# Fitting a nanobody to a helical patch on a DUF4351 protein

The surface this nanobody covers is a helical patch of leucine, isoleucine, phenylalanine and methionine side chains, mixed with charged ones. It belongs to a DUF4351 domain-containing protein from Eisenbergiella. All structures and binding effects here come from computation rather than measurement.

Target sequence: MSIFEYNEEEEMRKLREGEREIWEKRGKAKGKAEDLLLILEFRWTVPGWLKERIFQEADALQLESWMKAAMSAGTMKDFLEKTGLSET

Starting nanobody: DVQLVESGGGLVQAGGSLGLSCAASGTSSRNPMPGWYRQAPGKQREMVATSFTASLIVYADSAKGRFTISRDNAKNTVYLQMNSLKPEDTAVYYCNYIIKPQDGPAEDYWGQGTQVTVSS

In silico complex, binder last:
Amino acid sequence: MSIFEYNEEEEMRKLREGEREIWEKRGKAKGKAEDLLLILEFRWTVPGWLKERIFQEADALQLESWMKAAMSAGTMKDFLEKTGLSET
Amino acid sequence: DVQLVESGGGLVQAGGSLGLSCAASGTSSRNPMPGWYRQAPGKQREMVATSFTASLIVYADSAKGRFTISRDNAKNTVYLQMNSLKPEDTAVYYCNYIIKPQDGPAEDYWGQGTQVTVSS
């Protein structure tokens, strides 16, 4: 039978894998954003602009880097300096 | 008032394992944030592992996959299991508790440190 039918199945499989990867990335970033906010609010008052920026970040590796900075920082100012975050 | 006592340090060969513990006293905090830091000669103190809850744990890249932080809230004790040790893990290891009092900002408390030496 059909090389065309085989190729169509392969293309659908690739699309489903790509969609799953996007959803996994979004879930990881949302979870890490929630974790980061929890850590920051334990120690400091978190301004609204920073909350918004954290939840807009889609890169879970970036959020993990910010969590490491939050653990290393002594103050909110120090955290902002270590991460380069600022209200625009 | 808050006292932290580390134990478990020592000399170990590369590839070996050590378990550190840190018992805290003088606190009634229900939600402390314990962690482990280390300082090698001539270097800045660096975070190794920090536990906000049993499931929210942050590891330094150098520790990830080799070290495991855990806690026993009933004993007010935090642990660091260190496996696959390397000479570059040689440092004084400090436990840290970040404690938020009922009315006030969170404060850091530090132990005296315990020496870990990894020989090749």

Numbering runs sequentially along each chain, not by an antibody scheme. Substitutions are always in the nanobody, and each design is built on and compared with the best so far, called the reference.

## 1. What happens with Phe52 to Leu?

Phe52, in CDR2, rests against the target's Ile39. The substitution is predicted to be harmless and is not adopted. Leucine keeps that contact and reaches the target's Met71, suggesting that an aromatic ring is dispensable here.

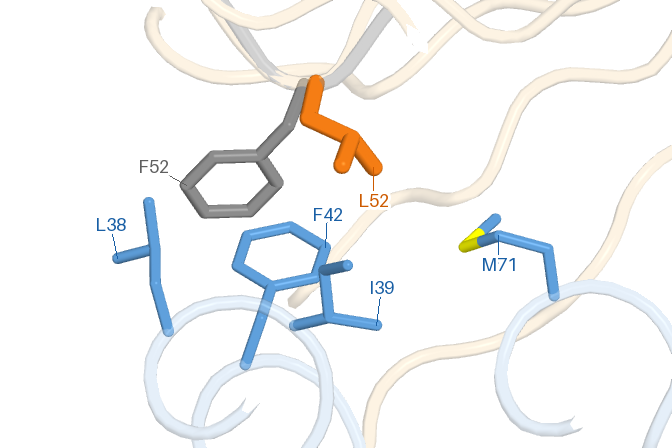
Phe52 to Leu beside target Leu38, Ile39, Phe42 and Met71, with the old side chain gray, the new one orange and target residues blue. Here and below, any dashes link polar atoms that lie close in one sampled model; some don't hold up in repeat predictions, and the text doesn't count them.

## 2. What do Ala54 to Asn and Ile57 to Leu do?

Neither CDR2 residue has a steady hold on the target. The pair comes out ahead in the prediction and becomes the reference. The new side chains make no lasting contact either, so the contacts leave the gain unexplained.

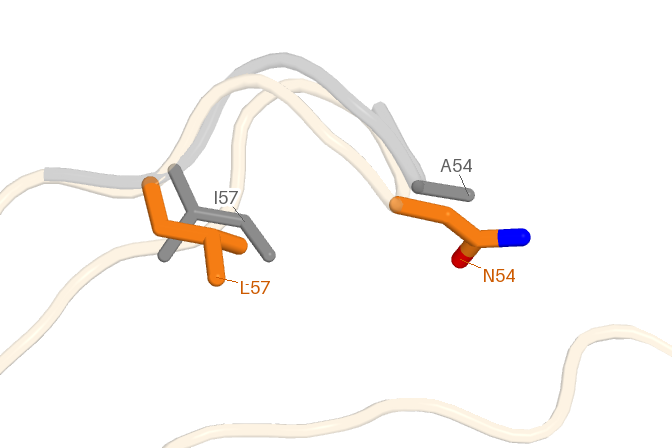
Ala54 to Asn and Ile57 to Leu, with no target residue near enough to draw.

## 3. How does Met33 to Ile fare?

Met33, in CDR1, lies against the target's Phe42, Arg43 and Met71. Predicted binding hardly moves, and the reference stays. Isoleucine touches only Phe42, while the binder's Lys100 gains a hydrogen bond to that residue's backbone, perhaps offsetting the shorter reach.

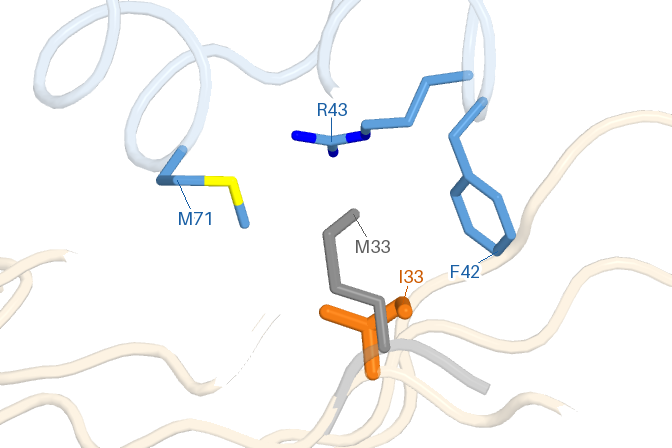
Met33 to Ile beside target Phe42, Arg43 and Met71.

## 4. Does Tyr59 to Ile matter?

Tyr59, in CDR2, only grazes the target's Lys68. The prediction is essentially level, so tyrosine remains. Isoleucine has no steady contact, and the binder's Met47 shifts from the target's Met71 to Ser72. Binder Tyr37 loses its hydrogen bond to the Met71 backbone, and binder Leu56 leaves target Ile39, at no evident cost.

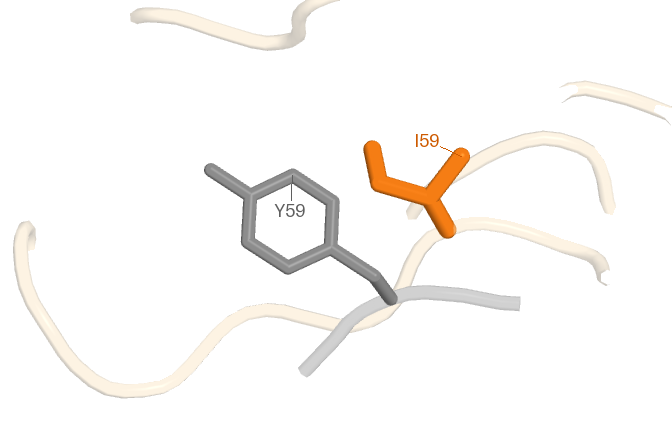
Tyr59 to Ile, with no target residue near enough to draw.

## 5. What follows from Thr50 to Ser and Leu56 to Phe?

In CDR2, Thr50 meets the target's Met71, and Leu56 its Asp35 and Ile39. The modelled interaction gets weaker, and the pair is dropped. No reliable binding pose emerges. Serine lacks threonine's methyl group and phenylalanine adds bulk, so either might spoil the fit.

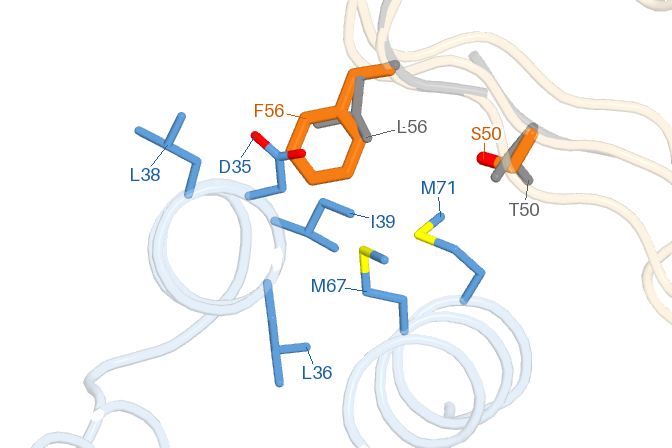
Thr50 to Ser and Leu56 to Phe, laid onto the earlier design's pose, with target Asp35, Leu36, Leu38, Ile39, Met67 and Met71.

## 6. What about Leu56 to Glu with Tyr59 to Arg?

Leu56 sits against the target's Asp35 and Ile39, while Tyr59 brushes its Lys68. A large predicted loss rules this design out, and its placement is uncertain. Each substitution could bring like charges together, glutamate near Asp35 and arginine near Lys68.

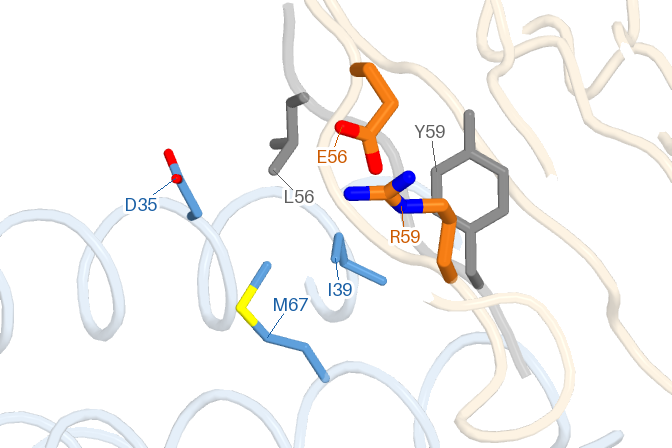
Leu56 to Glu and Tyr59 to Arg, with target Asp35, Ile39 and Met67.

## 7. How do Thr50 to Gln and Asp108 to Glu compare?

Thr50 touches the target's Met71, and Asp108, in CDR3, forms a salt bridge with its Arg43. The design falls far behind in the prediction and is discarded. With no dependable pose, one can only infer that the longer side chains might crowd Met71 or misalign the bridge.

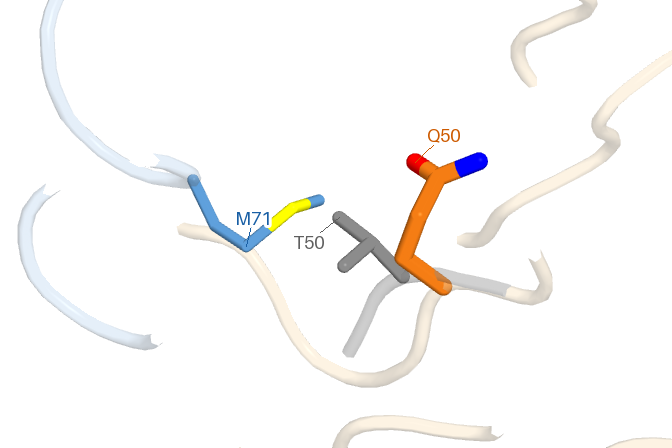
Thr50 to Gln beside target Met71.

## 8. And Phe52 to Tyr with Asp108 to Glu?

In the reference, Phe52 nestles among the target's Leu38, Ile39 and Phe42, and Asp108 pairs with its Arg43. The modelled interaction gets much weaker, with no trustworthy pose, so neither substitution stays. Glu108 is shared with the previous design, making it a suspect, but burying tyrosine's hydroxyl could also be costly.

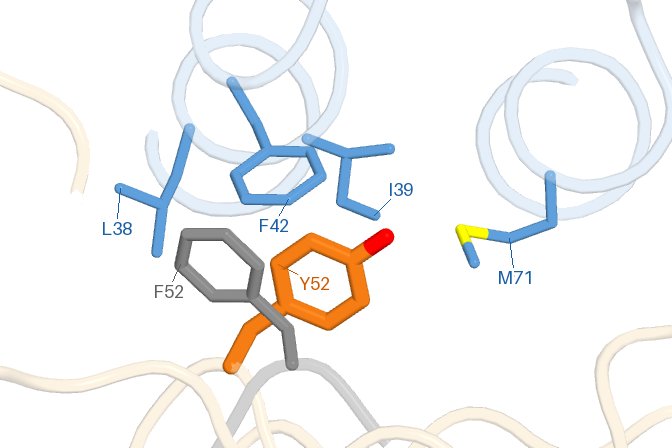
Phe52 to Tyr beside target Leu38, Ile39, Phe42 and Met71.

## 9. What does Val58 to Ile change?

Val58, in CDR2, contacts the target's Lys68 and Met71. The substitution is predicted to be helpful and joins the reference. Isoleucine retains only the Lys68 contact. Its extra carbon may fit better along the lysine's nonpolar stem, though the contacts alone do not explain the gain.

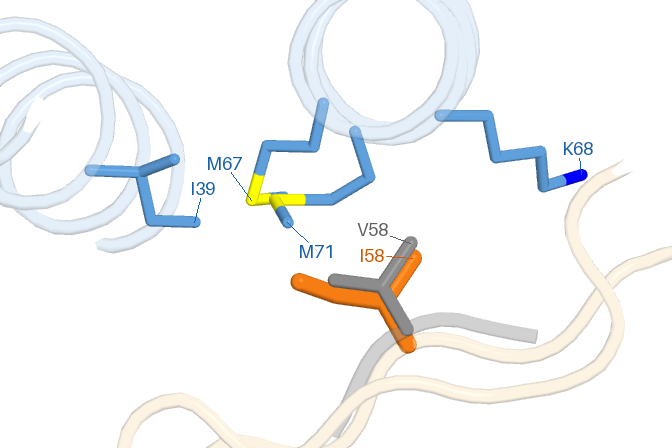
Val58 to Ile beside target Ile39, Met67, Lys68 and Met71.

## 10. What is the effect of Lys100 to Arg?

Lys100, in CDR3, leans on the target's Phe42. The prediction shows no real change, and lysine stays. Arginine preserves the contact and hydrogen-bonds to the backbone of target Glu41 and Phe42. Such bonds may merely replace ones made with water.

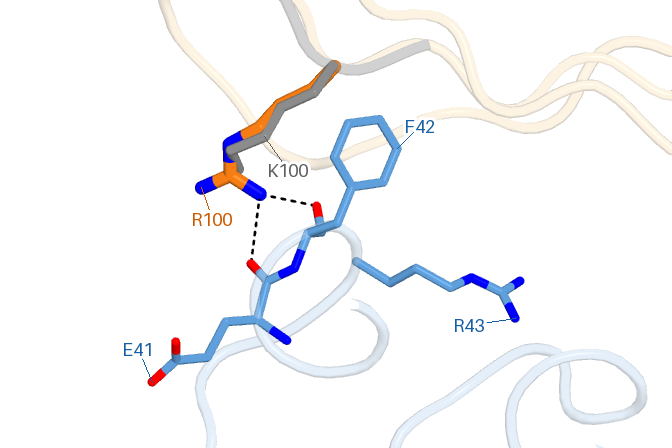
Lys100 to Arg beside target Glu41, Phe42 and Arg43.

## 11. What happens with Leu56 to Gln?

Leu56 lies against the target's Asp35 and Ile39. This substitution is predicted to be harmful and is set aside. Glutamine hydrogen-bonds to Asp35 but loses Ile39, and the binder's Phe52 moves from target Leu38 and Phe42 to Asp35 and Met67. The new bond apparently cannot repay the disturbed nonpolar packing.

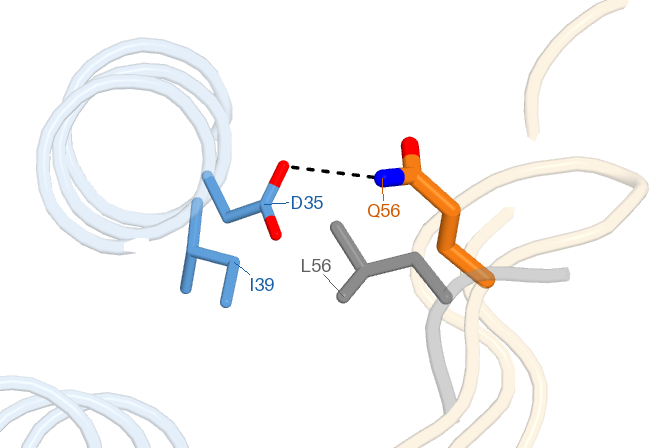
Leu56 to Gln beside target Asp35 and Ile39.

## 12. How do Phe52 to Val and Gly104 to Arg fare?

Phe52 touches the target's Leu38, Ile39 and Phe42, while Gly104, in CDR3, has no stable partner. The modelled interaction gets stronger, making this the reference. Valine keeps only Ile39, and arginine makes no steady contact. The binder's Ile58 trades target Lys68 for Met67, and its Leu56 leaves Ile39. A smaller residue at 52 may let the surfaces settle differently, but neither substitution can be credited alone.

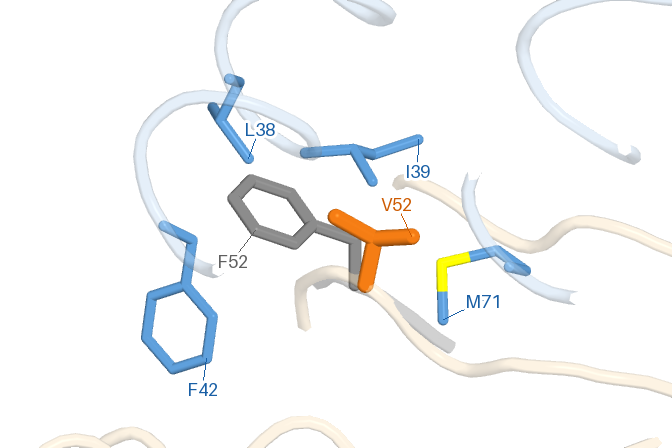
Phe52 to Val beside target Leu38, Ile39, Phe42 and Met71.

## 13. What do Met33 to Val and Leu56 to Arg do?

Met33 now contacts the target's Phe42 and Met71, and Leu56 its Asp35. The result is a steep predicted loss with no credible pose, so the reference holds. Although arginine could in principle pair with Asp35, it may be too long and polar here, or valine too short at 33.

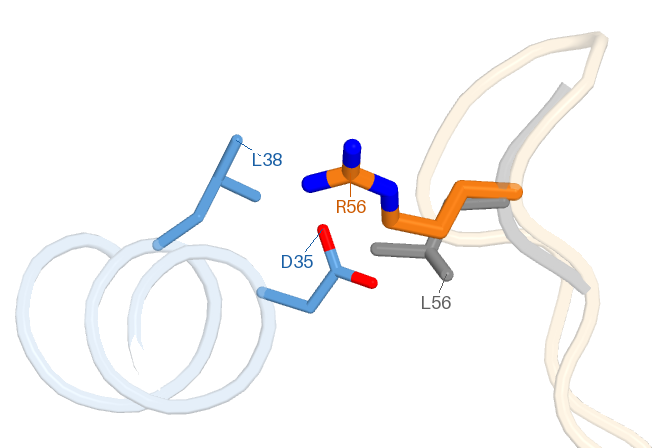
Leu56 to Arg, laid onto the earlier design's pose, with target Asp35 and Leu38.

## 14. What about Lys100 to Tyr with Ala106 to Gln?

In CDR3, Lys100 rests on the target's Phe42, and Ala106 skims its Phe42 and Arg43. The pair is predicted to be very harmful and is left behind. The pose is uncertain, but a rigid ring at 100 or extra bulk at 106 could crowd Phe42.

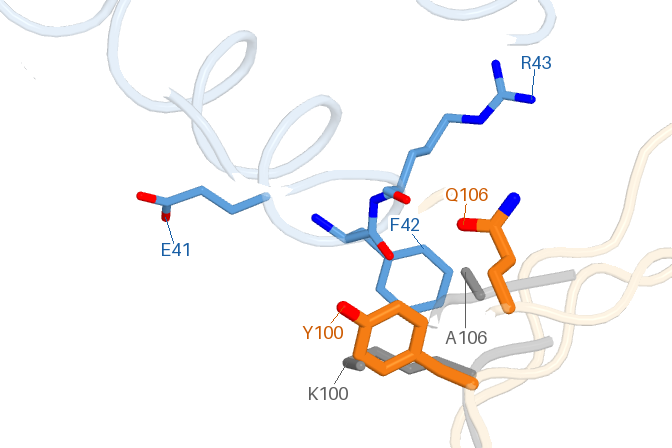
Lys100 to Tyr and Ala106 to Gln, with target Glu41, Phe42 and Arg43.

## 15. What follows from Pro32 to Tyr and Met33 to Ile?

In CDR1, Pro32 makes no steady contact, while Met33 touches the target's Phe42 and Met71. A predicted gain makes this the reference. Ile33 keeps Phe42, Tyr32 grazes it, and the binder's Asn31 now lies against it too. Binder Ile58 also regains target Lys68. Ile33 alone was neutral in an earlier background, so replacing proline may help by freeing the loop, though that substitution is untested alone.

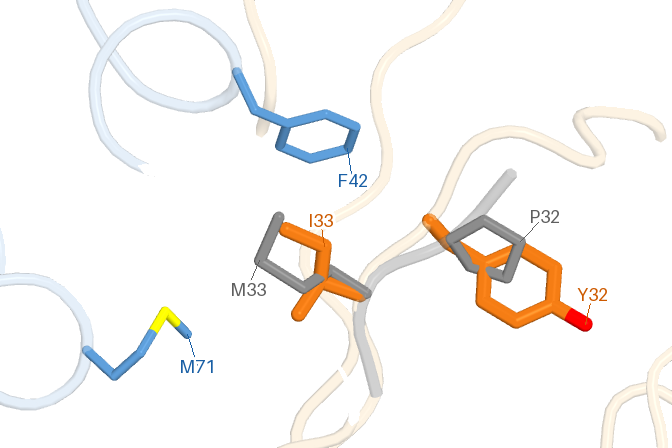
Pro32 to Tyr and Met33 to Ile, with target Phe42 and Met71.

## 16. How do Ile33 to Val and Val52 to Lys compare?

Ile33 contacts the target's Phe42, and Val52 its Ile39. The design comes out far behind in the prediction and is not kept. Val33 still meets Phe42, and Lys52 touches both Ile39 and Phe42, while binder Ile58 loses target Met67 and binder Ala106 loses Phe42. A charge among nonpolar residues is a plausible cause, but Val33 also featured in an earlier large predicted loss.

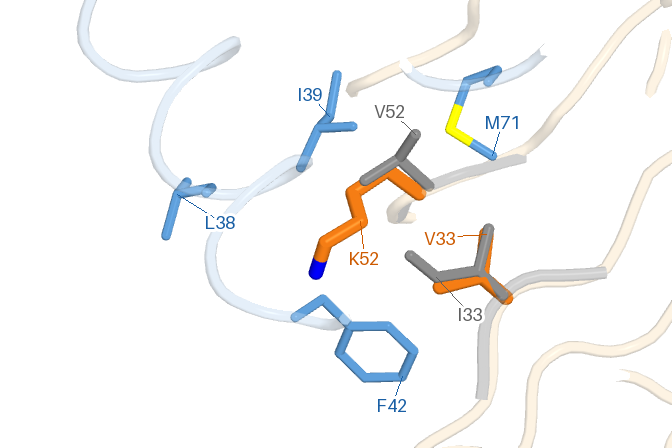
Ile33 to Val and Val52 to Lys, with target Leu38, Ile39, Phe42 and Met71.

## What does this target want from a binder?

Design 15 is the best overall, with a confidently modelled interface and predicted binding far better than at the start. It carries Pro32 to Tyr, Met33 to Ile, Phe52 to Val, Ala54 to Asn, Ile57 to Leu, Val58 to Ile and Gly104 to Arg.

Final nanobody: DVQLVESGGGLVQAGGSLGLSCAASGTSSRNYIPGWYRQAPGKQREMVATSVTNSLLIYADSAKGRFTISRDNAKNTVYLQMNSLKPEDTAVYYCNYIIKPQDRPAEDYWGQGTQVTVSS

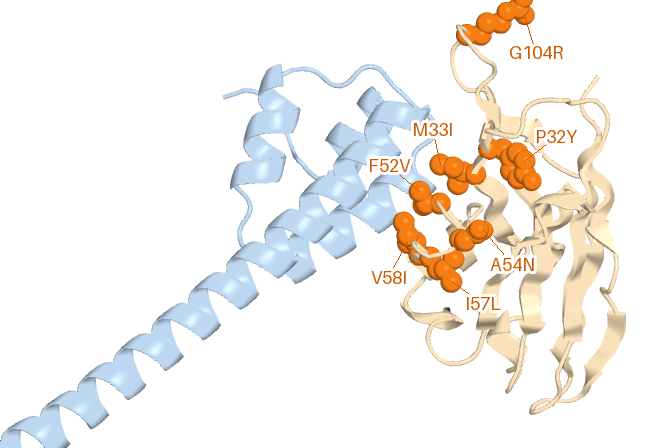
The whole final complex, with the target pale blue, the binder pale orange and side chains that differ from the start as orange spheres.

The predictions favor mostly nonpolar packing around the target's Phe42, supplied by binder Asn31, Ile33, Ile98, Lys100 and Ala106. Lysine or arginine serves at 100. In CDR2 they favor modest side chains: Thr50 on target Met71, Val52 on Ile39, Leu56 by Asp35, and Ile58 on Met67 and Lys68. Binder Asp61 and Asp108 add salt bridges to target Lys68 and Arg43, and binder Tyr37 hydrogen-bonds to the Met71 backbone.

The predictions argue against replacing Leu56, even to gain a hydrogen bond. They also suggest caution with tyrosine or lysine at 52, valine at 33, glutamate at 108, arginine at 59, changes at 50, and Tyr100 with Gln106, although all of these were tried only in pairs.